User: How does a binder cover a patch of helix where greasy side chains lie right beside amides and charges? That is the problem on this bacterial four helix bundle protein.

The target is: MYKTFNQMPIWKQAMNISMKVFKLSDKLPRKEDYGLTSQVRRSANSIGANIAEGFGRKHLKDKKNFYIFARGSVNETIHHLIYGVNIGYFNEDTVDKLIQEIKCLIYEINKVVKTLENWKPKI

The starting nanobody is: DVQLVESGGGVVQPGGSLRLSCVASGYSVKGQAAGWYRQAPGKEREKVAHISGIGGTTYADSAKGRFTISRDESKNTVYLQMNSLRPEDTAAYYCRALASEAARFYWGQGTLVTVSS

The predicted pose of the binder on its target:
Amino acid sequence: MYKTFNQMPIWKQAMNISMKVFKLSDKLPRKEDYGLTSQVRRSANSIGANIAEGFGRKHLKDKKNFYIFARGSVNETIHHLIYGVNIGYFNEDTVDKLIQEIKCLIYEINKVVKTLENWKPKI
Amino acid sequence: DVQLVESGGGVVQPGGSLRLSCVASGYSVKGQAAGWYRQAPGKEREKVAHISGIGGTTYADSAKGRFTISRDESKNTVYLQMNSLRPEDTAAYYCRALASEAARFYWGQGTLVTVSS
Repeated sequence: MYKTFNQMPIWKQAMNISMKVFKLSDKLPRKEDYGLTSQVRRSANSIGANIAEGFGRKHLKDKKNFYIFARGSVNETIHHLIYGVNIGYFNEDTVDKLIQEIKCLIYEINKVVKTLENWKPKI
Repeated sequence: DVQLVESGGGVVQPGGSLRLSCVASGYSVKGQAAGWYRQAPGKEREKVAHISGIGGTTYADSAKGRFTISRDESKNTVYLQMNSLRPEDTAAYYCRALASEAARFYWGQGTLVTVSS
């Protein structure tokens, strides 16, 4: 049992991914400031934000919904990374490693969601 | 199953030309980034050419003006045209591509290029 959201491994993984997305997108041209740069940073940061909100919710159904929203933000981040590679903005090696880290985070979020689905309600 | 298969390597004299082919299966090369890498014996693998999904190309300094990367969507193939070959171009050449449908990068098994007199 974690006492705070920032002790959760999935939150720590999300924060690390957000930092890498920031560094990657910092190389983009100024014309993307309100395009790809904004969009990929927002989706990446939303992963951790949704985990933190899920942690703070009382009801298991609410908690599960925010962890599912975090999973949605993970998928959106993968989309922006793939797009960025294909348009020629992002370095392939950097994105390859980052997508592998993101896939590990999806796996860990799924474990949390499954745990909430299996929670014993008779206490 | 995504697969990249290189071909077109061989032995060629200095100044000669070769065209390498990377035939993709299990996904479409249309709109997908791809590149050619090479590894000489005892050296680290290096990127020599890259093509973005929208057709932008870049080259290593050692390849500029001599090598051309291209994509043929109808044959699901990425090419490397190598002209004015030098002995230092001797290496195993590898294709690498993003398969967006798998959110994953793949490598081919390589094709050997030997440039010697």

Reply: It has to shield nonpolar target residues such as I82 and V85 while offering partners to polar ones such as N86, E92 and D96. All structures and binding changes here are computed, with no measurement to confirm them. Numbering runs sequentially along each chain, with no antibody scheme. Each round modifies the best design so far, called the reference.

User: What do A33V and A103Y do to the nanobody?

Reply: They bring a large predicted loss. In the reference, A33 in CDR1 rests against target V85, while the backbones of A33 and CDR3's A103 hydrogen-bond to target N86 and K103 respectively. The variant cannot be placed reliably. Larger side chains may crowd these close approaches, though either replacement could be responsible.

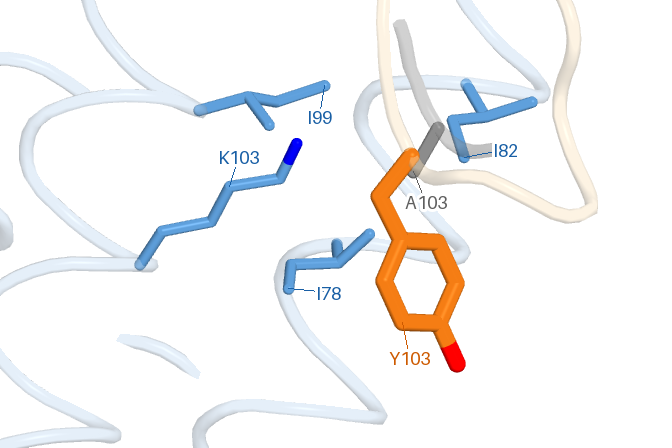
A103Y is shown near target I78, I82, I99 and K103, with the old side chain gray, the new one orange and target residues blue. Throughout, dashed lines are the polar contacts of just the one model drawn; the description keeps to bonds found in a majority of the models.

User: How about R96S with F105L, both in CDR3?

Reply: Predicted affinity falls sharply. Binder R96 forms salt bridges with target D93 and D96, whereas serine only grazes target E92. F105 lies across target V85, E92, V95 and D96; leucine keeps E92 and D96 but leaves both valines. Despite some new contacts elsewhere, losing charge pairing and nonpolar cover together is probably costly.

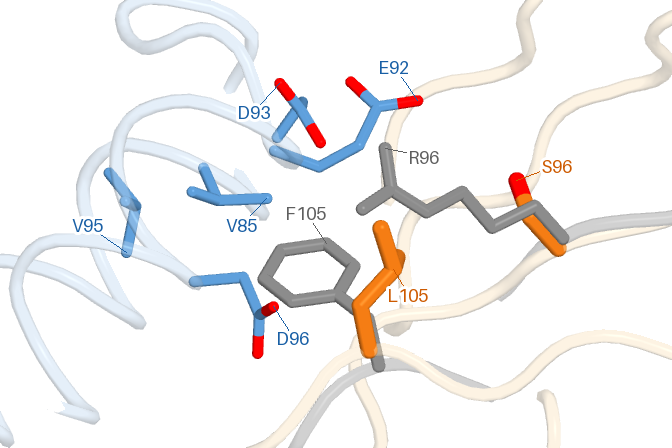
F105L and R96S are shown with target V85, E92, D93, V95 and D96.

User: And S52W with I54Y in CDR2?

Reply: The predicted effect is strongly negative. Tryptophan reaches target G88, which serine only brushes, and tyrosine keeps isoleucine's contact with target I87 while adding a backbone bond to N86. However, binder A33 and L98 come off target V85, and S100 loses its hydrogen bond to N86. The bulky rings may displace the neighboring loops.

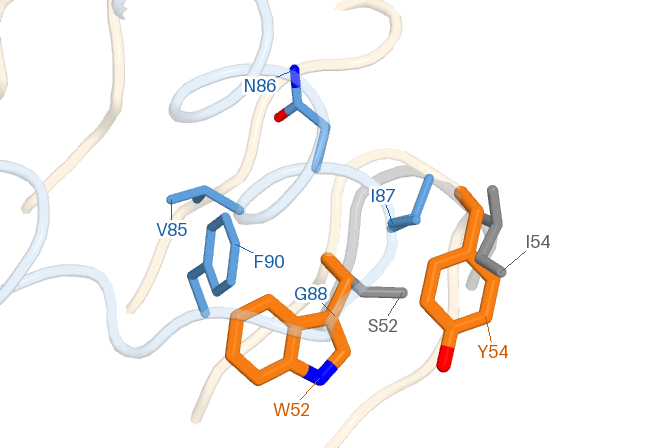
S52W and I54Y appear beside target V85, N86, I87, G88 and F90.

User: What follows from Q32E and F105Y?

Reply: A large loss is predicted. Binder position 32, in CDR1, hardly meets target N86 either way. Tyrosine at 105 stays on target E92 and D96 but gives up V85 and V95, perhaps because its hydroxyl suits that nonpolar spot poorly. Glutamate's charge could also hurt near an acidic surface.

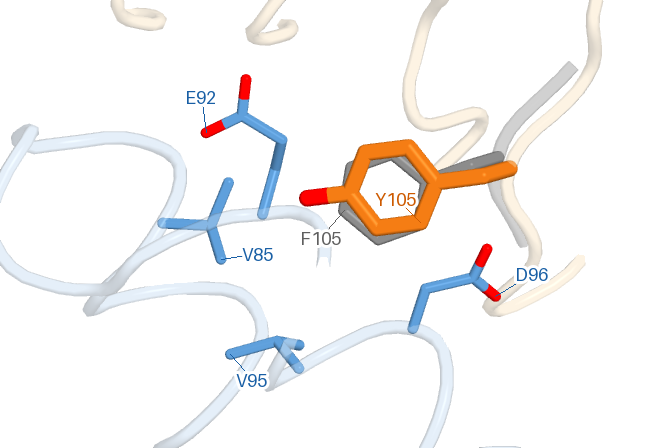
F105Y is drawn with target V85, E92, V95 and D96.

User: What about G53I and S100R?

Reply: Predicted affinity drops steeply. Both original residues hydrogen-bond to target N86, G53 in CDR2 backbone to backbone and S100 from CDR3. The variant has no dependable bound model, so I can only infer that one or both larger residues disturb this arrangement.

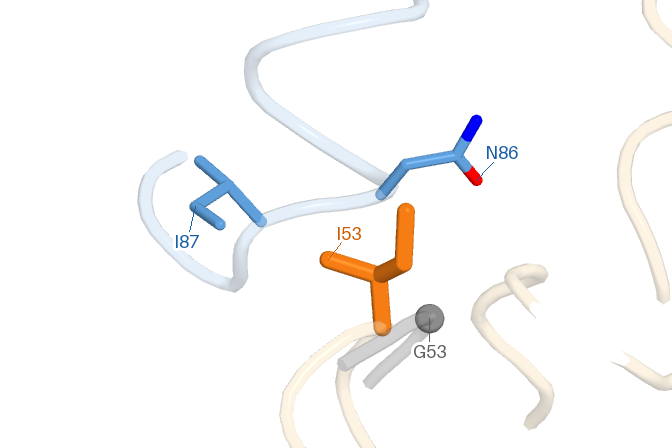
G53I is shown next to target N86 and I87.

User: How do R96P and F105K fare?

Reply: The predicted effect is heavily negative, and the binding geometry becomes uncertain. Proline cannot reproduce arginine's salt bridges to target D93 and D96, and it may distort the base of CDR3. Lysine puts a charge where phenylalanine covers target V85 and V95.

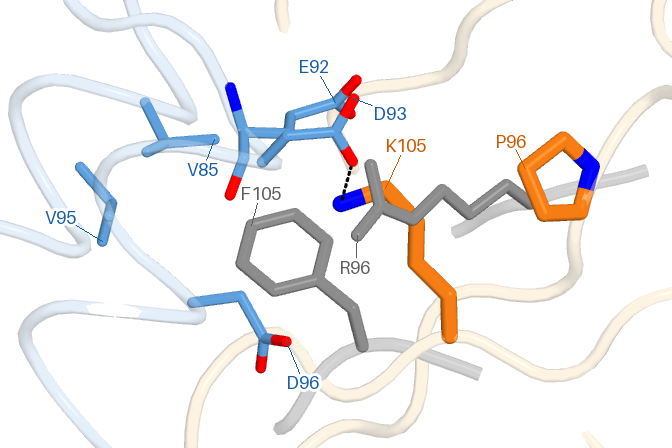
F105K and R96P appear with target V85, E92, D93, V95 and D96.

User: What happens with A99V and R104Q in CDR3?

Reply: They give a predicted gain, and this design becomes the reference. Binder position 99 has no lasting target contact before or after, and 104 only skims target K103. In the framework, Y37 gains a hydrogen bond to target D93 and K47 settles against target E92. Valine might steady the loop, or removing arginine might ease repulsion from K103, but the contacts establish neither explanation.

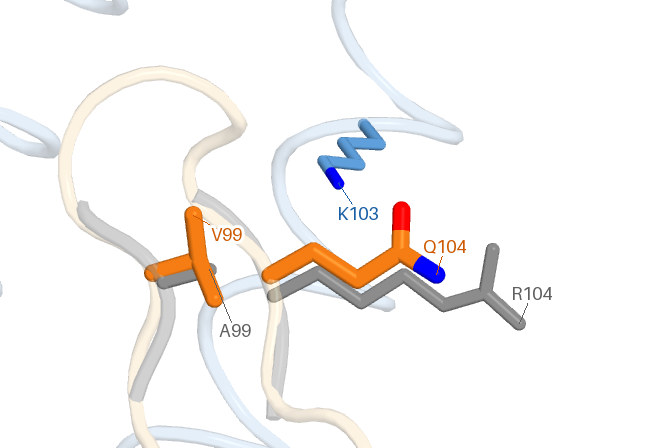
R104Q and A99V are shown with target K103.

User: From there, what do S100I and Q104K do?

Reply: Predicted affinity is essentially unchanged, so the reference stays. Isoleucine trades serine's hydrogen bond to target N86 for packing against I82 and N86, and lysine loses glutamine's faint touch on target K103. Other contacts form around target N86 and I87, while the recent Y37 and K47 contacts vanish and A33 leaves target V85. These shifts may cancel out.

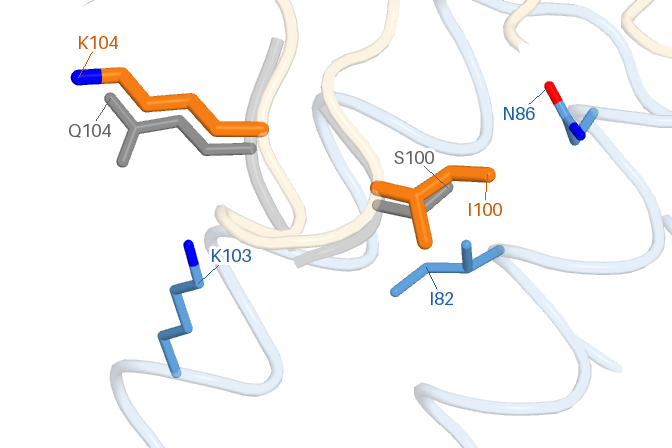
S100I and Q104K are drawn near target I82, N86 and K103.

User: What is the result of H50R with L98R?

Reply: It is a large predicted loss, with no trustworthy placement of the nanobody. In the reference, H50 in CDR2 hydrogen-bonds to and leans on target E92, while L98 in CDR3 covers target I82 and V85. Arginine could in principle pair with E92, but at 98 it likely buries a charge against hydrocarbon.

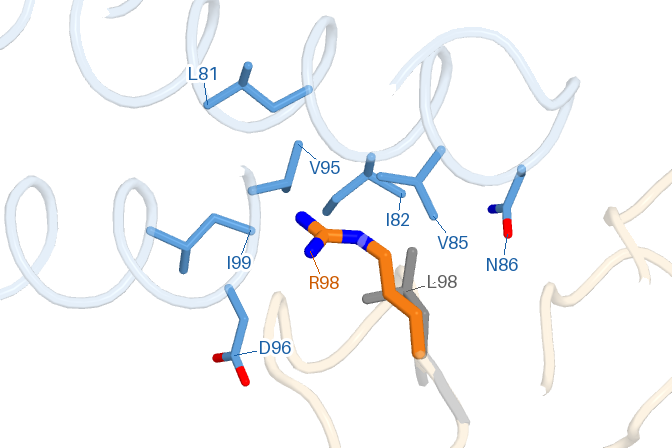
L98R is laid onto the earlier design's pose, among target L81, I82, V85, N86, V95, D96 and I99.

User: And A33D with L98K?

Reply: Predicted affinity falls a long way, and the bound arrangement is unresolved. Both replacements put charges where nonpolar binder residues meet target V85. Stripping water from those charges would be expensive, which plausibly explains the result without singling out either one.

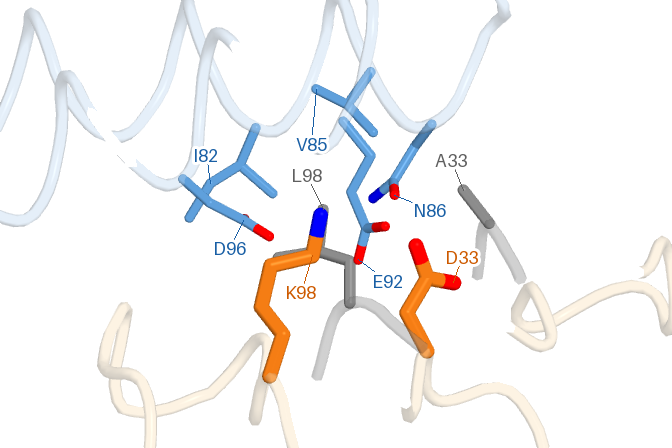
L98K and A33D are shown with target I82, V85, N86, E92 and D96.

User: What about R96N and F105H?

Reply: The predicted effect is strongly negative, and no convincing complex emerges. Asparagine lacks the charge and reach that arginine offers target D93 and D96. Histidine keeps a ring, but a smaller, more polar one, probably a poorer cover for target V85 and V95.

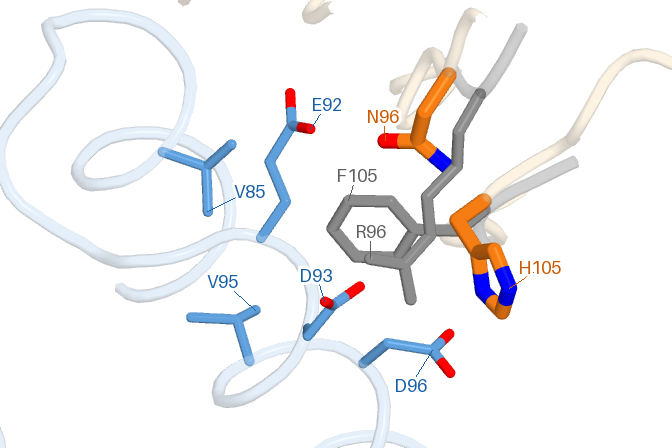
F105H and R96N sit beside target V85, E92, D93, V95 and D96.

User: How does S52E do alongside F105Y?

Reply: The pair gives a major predicted loss, with the docking left in doubt. Binder S52 lies lightly along target V85 through G88, where glutamate has no obvious positive partner. F105Y has now accompanied losses with different companions, which casts suspicion on its hydroxyl near the target valines, although each companion adds an acid.

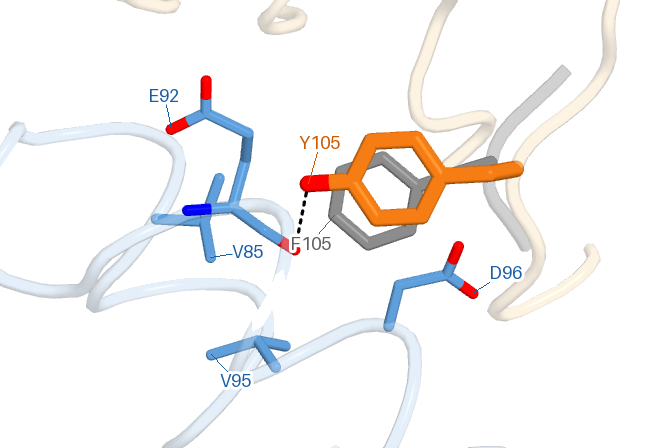
F105Y is shown against target V85, E92, V95 and D96.

User: What comes of I54G and A102L?

Reply: Predicted affinity declines markedly. Glycine removes the binder's packing on target I87 and merely brushes N86. Leucine at 102 in CDR3 stays as marginal to target K103 as alanine is. Binder Y37 also loses its bond to target D93, and K47 its packing on E92. Uncovering I87 seems the most direct cause.

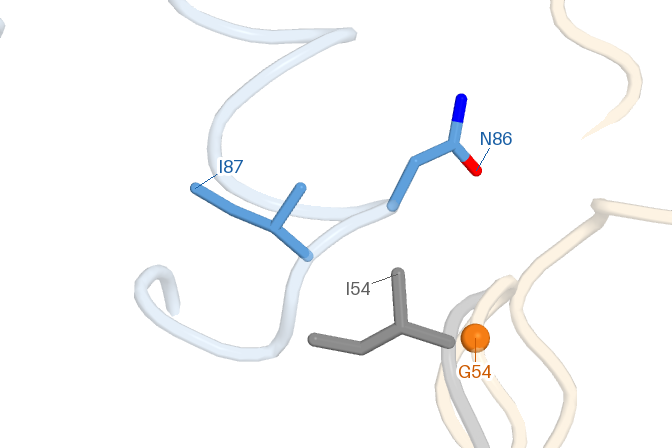
I54G is drawn with target N86 and I87.

User: And G53N with S100N?

Reply: A large loss is predicted. Both asparagines preserve the hydrogen bonds to target N86, and N53 adds packing there. Yet binder I54 slips off target I87, and Y37 loses its bond to target D93. A side chain at 53 may reshape CDR2, since glycine allows backbone angles that other residues resist.

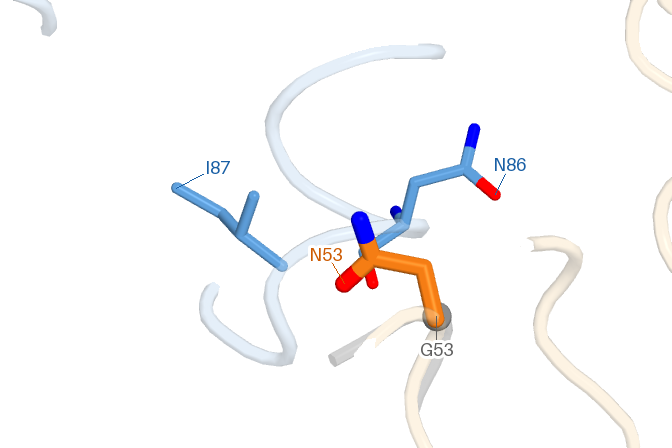
G53N appears beside target N86 and I87.

User: What do Q32N and S52A give?

Reply: The predicted effect is positive, making this the new reference. Binder position 32 still just grazes target N86, and 52 still skims target V85 through G88. The new contact is elsewhere, with Y37 packing against target D93. Slightly smaller side chains may let the nanobody seat better, but the contacts leave the cause open.

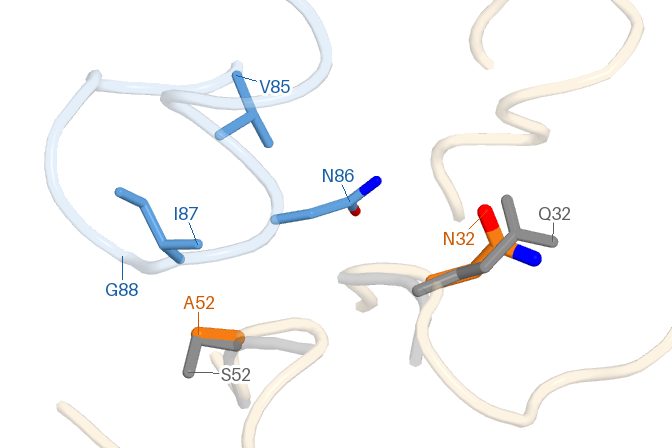
S52A and Q32N are shown with target V85, N86, I87 and G88.

User: What about G53V with S100H?

Reply: Predicted affinity falls sharply. Both keep their hydrogen bonds to target N86 and add packing on it, and histidine also reaches target I82. Meanwhile binder A33 loses its backbone bond to N86, and Y37 loses its bond to target E92 and its packing on D93. Because position 100 accepts isoleucine in another pairing, losing G53 is the likelier problem.

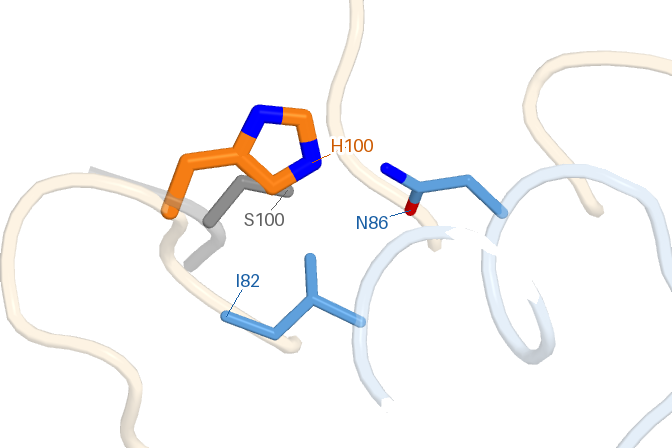
S100H is drawn near target I82 and N86.

User: Which design comes out best overall?

Reply: The one carrying Q32N, S52A, A99V and R104Q. Its predicted affinity is far above the start's, and its interface is modelled with confidence.

Its sequence is: DVQLVESGGGVVQPGGSLRLSCVASGYSVKGNAAGWYRQAPGKEREKVAHIAGIGGTTYADSAKGRFTISRDESKNTVYLQMNSLRPEDTAAYYCRALVSEAAQFYWGQGTLVTVSS

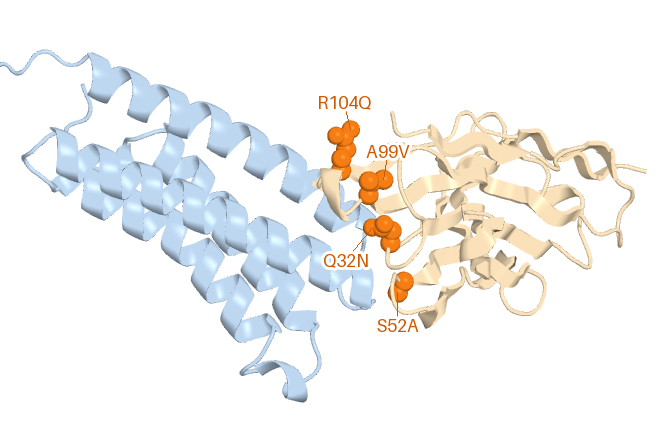
The whole final complex is shown with the target pale blue, the binder pale orange and side chains that differ from the start as orange spheres.

User: So what does this target want from a binder?

Reply: The predictions favor nonpolar cover in the middle: binder L98 over target I82 and V85, F105 over V85 and V95, and I54 on I87. The target's acids suit positive or hydrogen-bonding partners, with binder R96 pairing with D93 and D96, K47 with E92, H50 resting on E92, and Y37 bonding to E92 and D93. Target N86 takes hydrogen bonds from binder S100 and the backbones of A33, G53 and I54, while target K103 bonds to the backbone of binder A103.

Since replacements come in pairs, advice on single positions is inference. The predictions favor keeping glycine at binder position 53 and small residues at 33 and 52, and they leave some freedom at 100. They disfavor charged or polar groups over the target's valines, the loss of R96, and bulk that adds local contacts while displacing others. The predicted gains come from modest changes at the edge of the interface that leave its center intact.